Changing a nanobody against an AraC family regulator

The target is an AraC family transcriptional regulator from an unclassified Novosphingobium, possibly just one domain of it: MRFDPELKGEIPAAADSVRGPWKRVVRAVLDLAGPEAQLVRHAETPWASVTFSGARHTIVLGFEGEQAMDAADLFIFALPDHEFTISGRLVADATIRAVDQNMQPSPRVQVEAELLVLDDV

The starting nanobody binder, numbered sequentially rather than by an antibody scheme: QVQLVESGGGLAKPGGSLRLSCVATGTIYNIEIMGWYRQAPGKDRELVAEIDDGGNTEYADSVKGRFTISRDDAKNAVYLQMSDLKSEDTAVYYCNIIPETTIGGIIIRNYYWGQGTRVTVSS

Here is the predicted structure of the unmutated complex.
């Protein structure tokens, strides 16, 4: 069933929240990280101050194989100063929280990035 | 431990059809999104289709009207019916599932990928 008649013209909030803000944040980070990055995990926690609201996003990216190691290094270097453009959102902070590197049996790196993303009303 | 088992790939002629299947086994929470991605040689991995737990779907423009995604939550399975296949559909197809859980007010989404199944469309 596509819609309840009483909800004409409006999609349930759950459908929008599943596809909406967090996917745009993840896509923007993956665009920066490049095609060698593989998304491993996303987490978000609501965040609010007296003046602002939004969410703190934690995004874990995996880089595997020798050709991905340069991409991981570039992402780590670029993230804190990157100027994100995400419709309806402001990235107030972006930091590398952790880097877990293992060279055996083959090179792999996991990078944990944390973004504070504010609602831009 | 979550495992994804993909099947249904293979050779097809232009205009033909294939049905891809992916079944997730192991300790699995509520699966928010299930989907199919593909990667052709020398190209980036791209979204083909995805379906959320409310039945909402999204398709790449290049496959709209030709491919249909569906899911079976009782089996933790996602399917891709591919029709009117074209040579440009040649790629390795990857199943993707995104379980979601909330712990202590934190929404956590883990990404699981299949190993890939090859689809080749050639005359």
């Amino acid at each position: 069933m596509r819609f309840d008649p009483e909800l004409k013209g409006e999609i349930p909030a759950a459908a929008d929240s599943v596809r909406g803000p967090w996917k745009r944040v993840v896509r923007a980070v993956l665009d920066l990280a490049g095609p060698e990055a593989q998304l491993v995990r996303h987490a978000e926690t609501p965040w609010a101050s007296v003046t602002f609201s939004g969410a703190r996003h934690t995004i874990v990216l995996g880089f595997e194989g020798e050709q991905a190691m340069d991409a991981a290094d570039l992402f780590i270097f670029a993230l804190p100063d990157h100027e994100f453009t995400i419709s309806g959102r402001l990235v107030a902070d972006a930091t590398i929280r952790a880097v877990d590197q293992n060279m055996q049996p083959s090179p792999r790196v996991q990078v944990e990035a944390e973004l504070l993303v504010l609602d831009d009303v | 431990q979550v495992q994804l088992v993909e099947s249904g790939g293979g050779l097809a002629k232009p205009g033909g059809s294939l049905r891809l299947s992916c079944v997730a086994t192991g300790t699995i929470y509520n699966i928010e999104i299930m989907g199919w991605y593909r990667q052709a040689p020398g190209k980036d991995r791209e979204l083909v289709a995805e379906i959320d737990d409310g039945g909402n779907t999204e398709y790449a423009d290049s496959v709209k009207g030709r491919f249909t995604i569906s899911r079976d939550d009782a089996k933790n399975a996602v399917y891709l019916q591919m029709s009117d296949l074209k040579s440009e559909d040649t790629a390795v197809y990857y199943c993707n599932i995104i379980p979601e859980t909330t712990i202590g007010g934190i929404i956590i989404r883990n990404y699981y990928w299949g190993q890939g199944t090859r689809v080749t469309v050639s005359s």

All structures and binding effects here come from computed models, not measurements.

1. Q: The binder's CDR3 Arg109 lies against target Trp22, hydrogen-bonds to His42 and forms a salt bridge with Glu44. CDR1 Glu32 grazes target Trp22, and CDR2 Asn56 has no steady contact. What does E32F+N56E+R109M do to affinity? A: It sharply lowers predicted affinity, leaving no reliable pose. Methionine lacks arginine's charge, a plausible but unisolated cause.

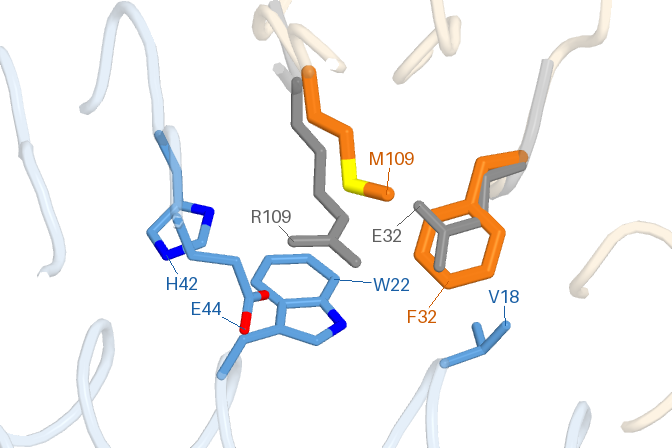
R109M and E32F overlaid on the parent's pose near target Trp22, His42 and Glu44, with old side chains gray, new ones orange and target residues blue. Each close-up shows one of several predicted models, with close polar atoms joined by dashes; a bond that most other predictions lack is treated as absent in the text.

2. Q: Binder Ile33 rests on target Trp22, Gly105 skims Glu44 to Pro46, and Ile107 contacts Glu44 and pairs with its backbone. Does I33L+G105S+I107V improve on the parent? A: No, predicted binding is on a par. Leu33 only brushes target Lys23, Ser105 meets Pro46, and Val107 keeps the backbone bond. Small gains and losses may cancel.

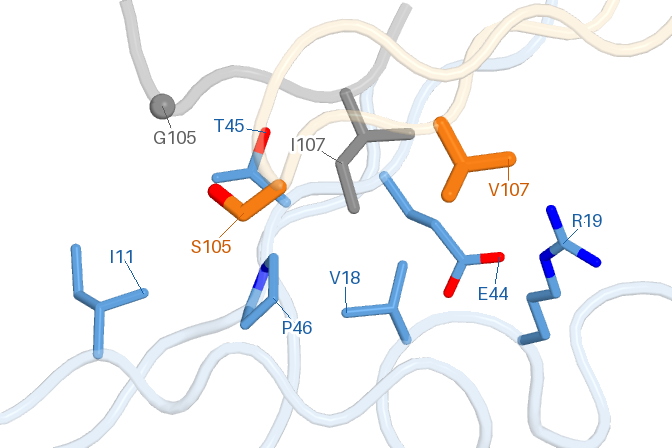
I107V and G105S with target Glu44, Thr45 and Pro46.

3. Q: Binder Asp52, in CDR2, forms a salt bridge with target Arg19, as Arg109 does with Glu44. Does D52G+R109L make the binder less effective? A: Yes, far less in the model, with no trustworthy pose. Neither new residue can pair with a charge, so either loss could matter.

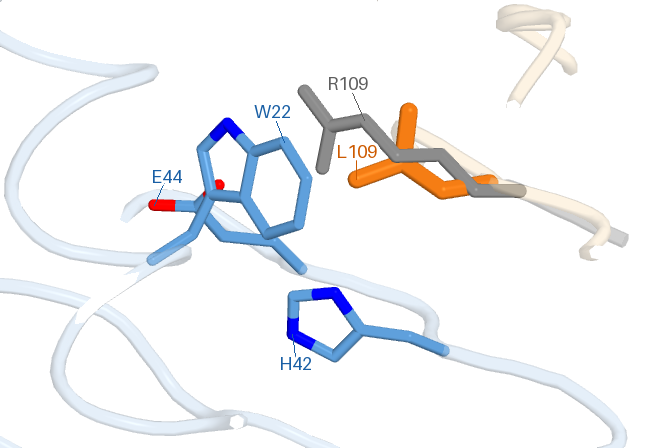
R109L with target Trp22, His42 and Glu44.

4. Q: Binder Asn56 and Thr57 have no steady partners, while Arg109 engages target Trp22, His42 and Glu44. Does N56K+T57I+R109Y improve recognition? A: No, predicted recognition is much worse, and the placement is uncertain. Tyrosine offers a ring but probably cannot replace the attraction to target Glu44.

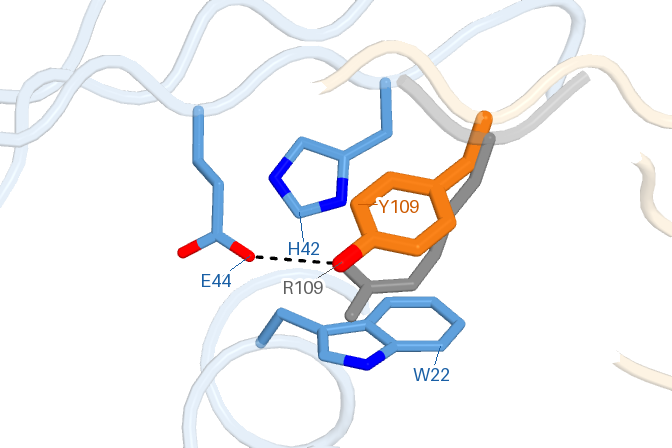
R109Y with target Trp22, His42 and Glu44.

5. Q: Binder Glu50, in CDR2, pairs with target Lys23, and Ile106 sits against target Thr45. What does E50T+I106L do to affinity? A: Predicted affinity falls steeply, and no dependable pose emerges. Removing the acid seems a likelier cause than exchanging similar hydrophobic residues.

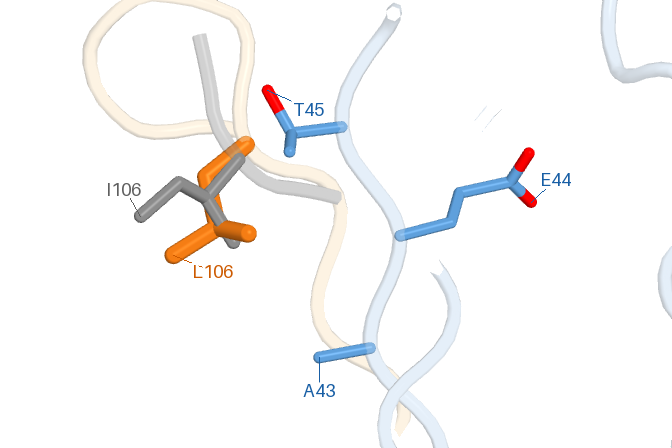
I106L with target Ala43, Glu44 and Thr45.

6. Q: Binder Glu32 grazes target Trp22, Thr57 has no steady partner, and Ile107 runs alongside target Glu44. Does E32A+T57A+I107Y bind better than the parent? A: No, predicted binding is about equal. Neither alanine makes steady contact, while Tyr107 keeps the backbone bond and adds packing on target Pro46. Binder Asp52 loses its bridge to target Arg19, which thus looks dispensable.

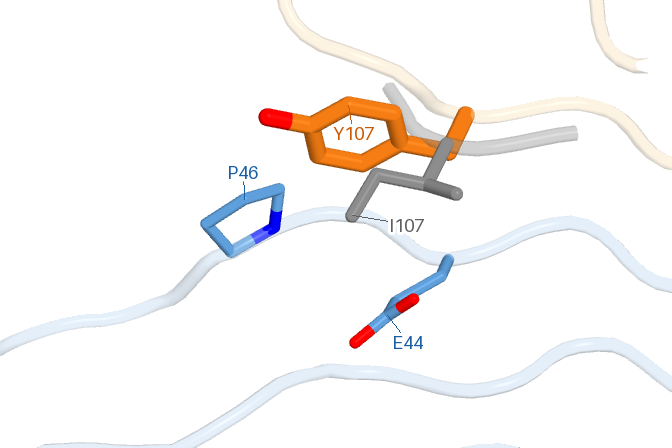
I107Y with target Glu44 and Pro46.

7. Q: Binder Glu58 lightly touches target Lys23, and Arg109 spans target Trp22, His42 and Glu44. Does E58Y+R109Y weaken the binder? A: Yes, the prediction is far poorer, with no credible pose. Tyr109 has now fared badly with different companions, which casts suspicion on losing the arginine.

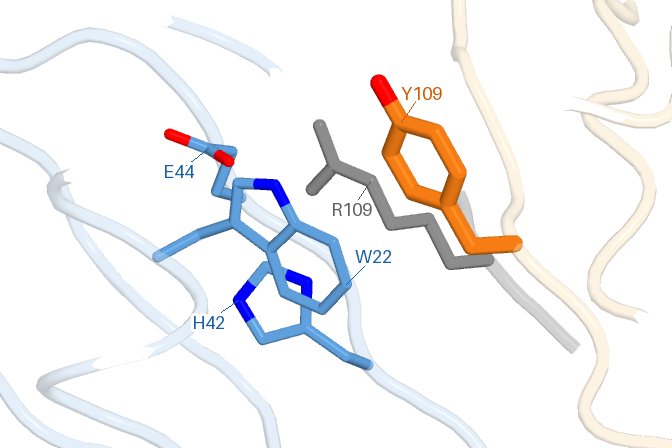
R109Y overlaid on the parent's pose near target Trp22, His42 and Glu44.

8. Q: Binder Ile33 leans on target Trp22, and Ile107 on target Glu44. Does I33Y+I107N improve recognition? A: No, predicted recognition is essentially unaffected. Tyr33 spreads across target Arg19, Trp22 and Lys23, though binder Ile106 leaves target Thr45. Asn107 retains the backbone bond, which may explain why such varied side chains fit there.

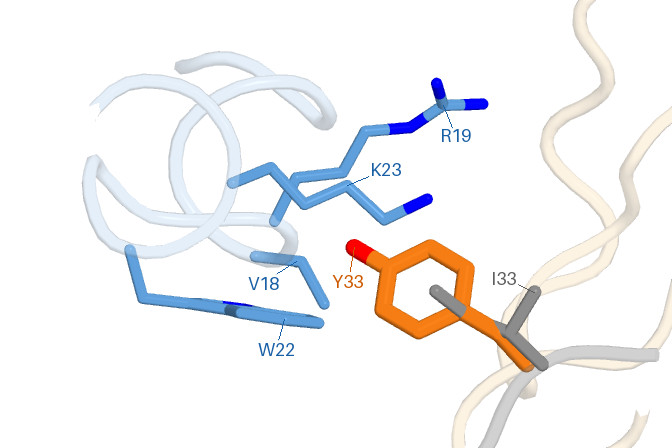
I33Y with target Arg19, Trp22 and Lys23.

9. Q: Binder Asp52 pairs with target Arg19, Ile106 touches Thr45, and Arg109 bridges to Glu44. What does D52N+I106V+R109L do to affinity? A: It greatly lowers predicted affinity and gives no reliable pose. The changes at 52 and 106 are mild in shape, so Leu109 is the leading suspect.

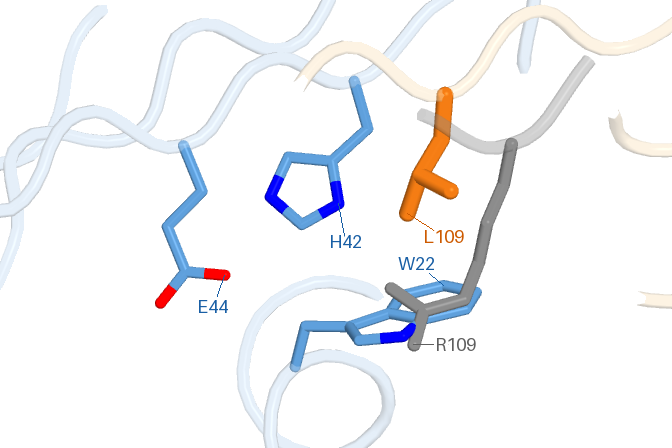
R109L beside target Trp22, His42 and Glu44.

10. Q: Binder Ile106 contacts target Thr45, near where Arg109 meets target Glu44. Does I106R+R109D improve on the parent? A: No, predicted binding declines severely, and the pose is unresolved. Asp109 would probably repel target Glu44, and an arginine further along the loop apparently cannot compensate.

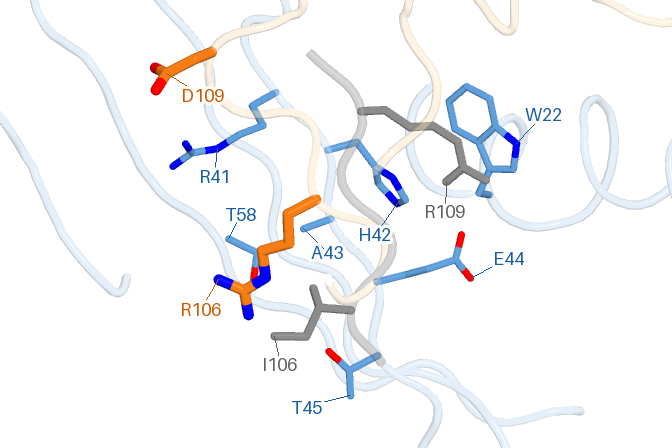
R109D and I106R overlaid on the parent's pose near target Trp22, His42, Glu44 and Thr45.

11. Q: In CDR3, binder Asn110 skims target Val40 and Arg41, while Tyr111 covers Leu39 to Arg41 and pairs with the Val40 backbone. Does N110D+Y111K make the binder less effective? A: No, it is predicted to be more effective and becomes the parent. Asp110 forms a salt bridge with target Arg41, and Lys111 keeps the backbone bond and Leu39 contact. Binder Glu32 and Ile98 engage target Trp22, while Glu50 and Asp52 lose their bridges. The new charge pair plausibly helps, though it is not tested alone.

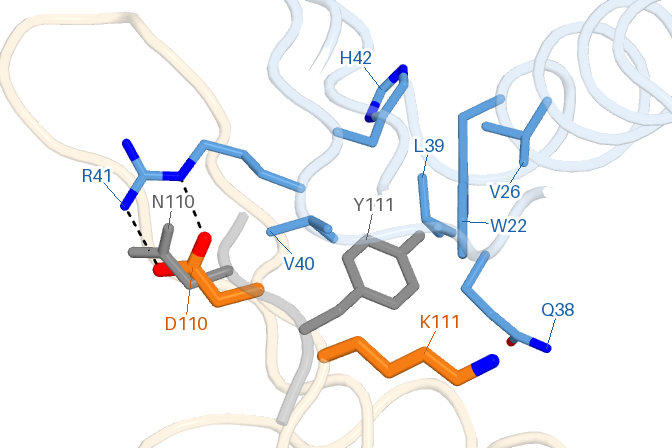
Y111K and N110D with target Leu39, Val40 and Arg41.

12. Q: Binder Asn56 has no steady contact, and Lys111 touches target Leu39 and bonds to the Val40 backbone. Does N56D+K111Y improve recognition? A: No, predicted recognition worsens. Asp56 only grazes target Arg19, while Tyr111 contacts Trp22, Leu39 and Val40. The pose shifts, restoring binder Glu50's bridge but taking Glu32 and Ile98 off target Trp22. The contacts do not single out a cause.

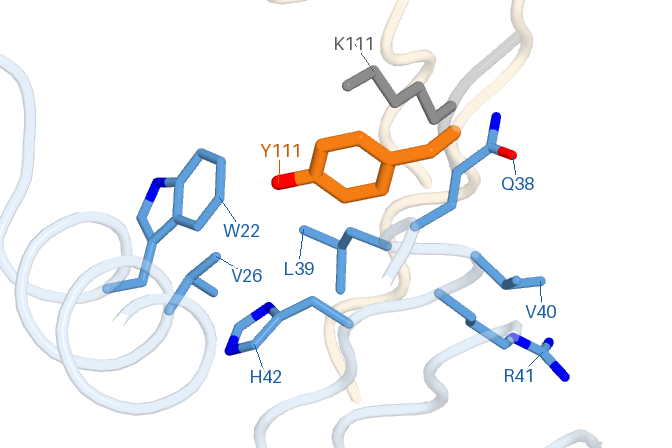
K111Y with target Trp22, Leu39 and Val40.

13. Q: Binder Glu32 hydrogen-bonds to target Trp22, CDR3 Glu100 has no steady partner, and Lys111 lies along target Leu39 and Val40. What does E32L+E100Q+K111Y do to affinity? A: It raises predicted affinity, and this mutant becomes the parent. In a shifted pose, Leu32 and Ile33 settle on target Ser17, and Glu50 contacts Val18 and regains Lys23. Tyr111 covers target Leu39 and Val40, while Gln100 stays unengaged. Since mutant 12 also had Tyr111, the gain probably depends on the accompanying changes.

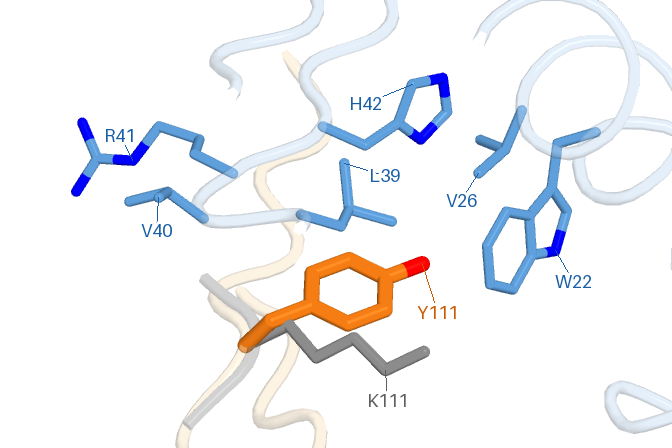
K111Y near target Leu39 and Val40, with the old binder overlaid on the new pose.

14. Q: Binder Gly105 skims target Glu44 to Pro46, and Ile108 rests on target Arg41. Does G105N+I108R bind better than the parent? A: No, predicted binding declines. Asn105 reaches target Pro46, but Arg108 puts a positive charge beside Arg41. Repulsion may drive the pose shift, which costs the binder packing on target Ser17 and Val18.

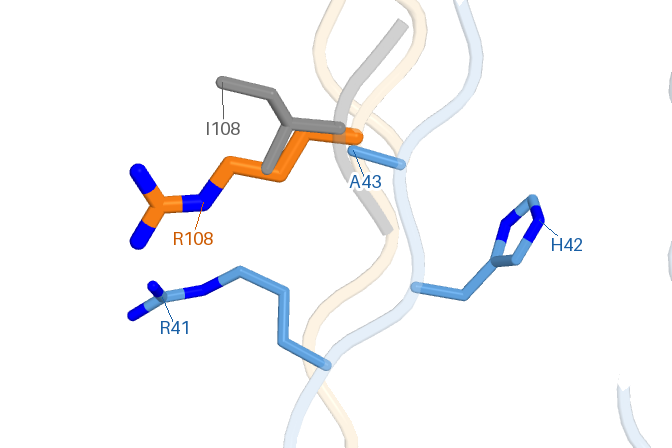
I108R with target Arg41, His42 and Ala43.

15. Q: Binder Glu50 contacts target Val18 and Lys23. Asp52, close to the like-charged target Asp16, hydrogen-bonds to the Ser17 and Val18 backbone, and Ile106 brushes Ala43 to Thr45. Does E50F+D52M+I106T weaken the binder? A: Yes, greatly, by prediction. The pose moves, Phe50 finds no steady partner, and Met52 only grazes target Ala15. Thr106 hydrogen-bonds to target Thr45, but that seemingly cannot offset the lost polar contacts of CDR2.

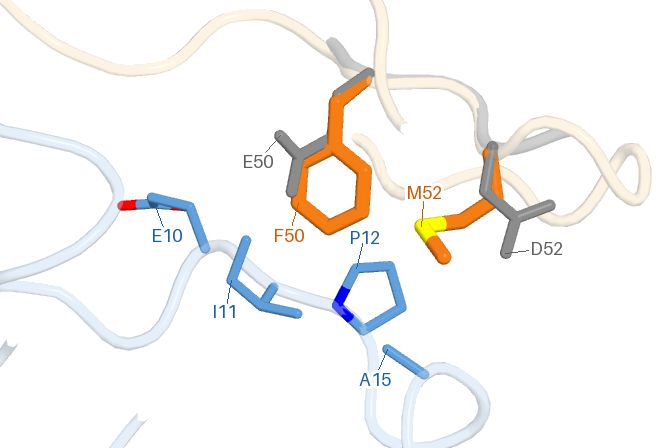
D52M and E50F near target Ile11, Pro12 and Ala15, with the old binder overlaid on the new pose.

16. Q: Binder Glu50 holds target Val18 and Lys23, Gly105 skims Glu44 to Pro46, and Ile107 lies on Glu44 and Pro46. Does E50I+G105N+I107V improve recognition? A: No, predicted recognition is far worse. Ile50 loses steady contact, and binder Asp52 loses its bond to target Ser17. Asn105 touches target Pro46, and Val107 keeps only the backbone bond. Valine was tolerated in mutant 2, so suspicion falls on Ile50, and perhaps Asn105.

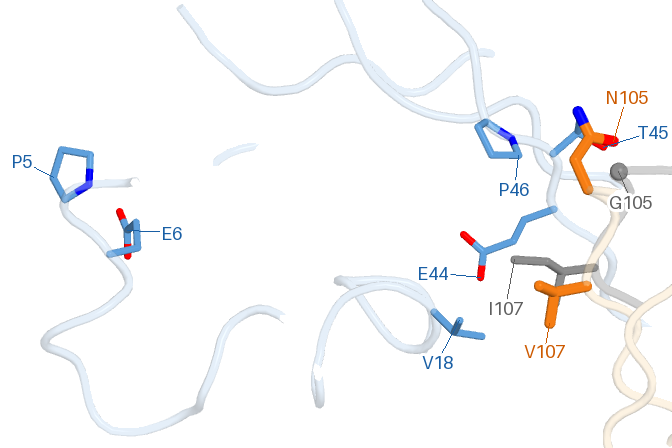
I107V and G105N with target Glu44, Thr45 and Pro46.

17. Q: Binder Ile51, in CDR2, just touches target Val18, and Ile108 rests on target Arg41. What does I51V+I108L do to affinity? A: Predicted affinity drops sharply. Val51 has no steady contact, Leu108 meets target Ala43 instead of Arg41, and binder Leu32 and Ile33 leave target Ser17. Side-chain shape may matter, but the contacts do not fully explain so large a loss.

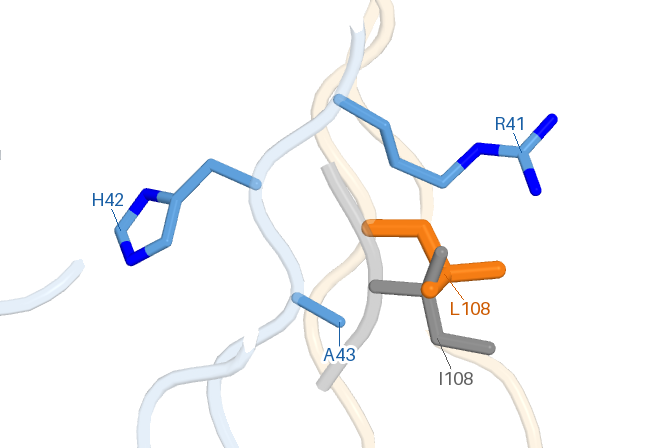
I108L with target Arg41, His42 and Ala43.

The best design is mutant 13, which differs from the start by E32L+E100Q+N110D and is predicted to bind far better, with a confidently modelled interface: QVQLVESGGGLAKPGGSLRLSCVATGTIYNILIMGWYRQAPGKDRELVAEIDDGGNTEYADSVKGRFTISRDDAKNAVYLQMSDLKSEDTAVYYCNIIPQTTIGGIIIRDYYWGQGTRVTVSS

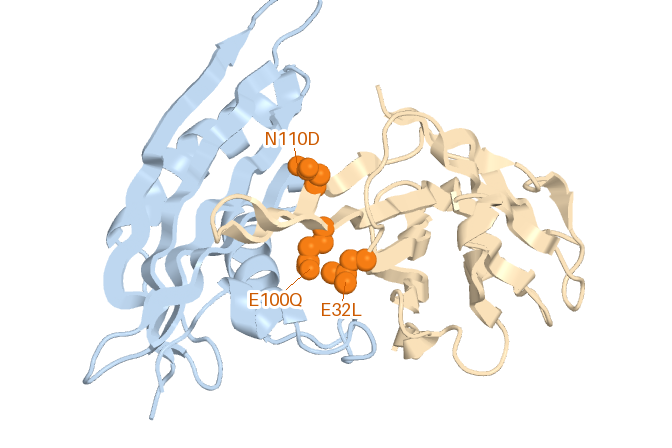
The final complex, with the target pale blue, the binder pale orange and side chains that differ from the start as orange spheres.

The predictions favor a CDR3 that pairs its backbone with the target strand at Val40, His42 and Glu44 and complements the charges there. That means binder Arg109 facing target Glu44 and Trp22, Asp110 facing Arg41, and isoleucine at 108 resting on that same arginine. Binder position 107 accepts varied side chains, and 111 can cover target Leu39 with tyrosine or lysine, depending on its companions.

Along target Asp16 to Lys23, the models favor hydrophobic binder residues at 32 and 33, glutamate at 50 for target Lys23, and aspartate at 52 for the Ser17 and Val18 backbone. Binder Glu58 adds a salt bridge to target Arg19.

They disfavor replacing binder Arg109 or Glu50, placing a positive charge beside target Arg41, and assuming that isoleucine can safely give way to a similar residue. Every mutant combines changes, so these preferences remain inferences.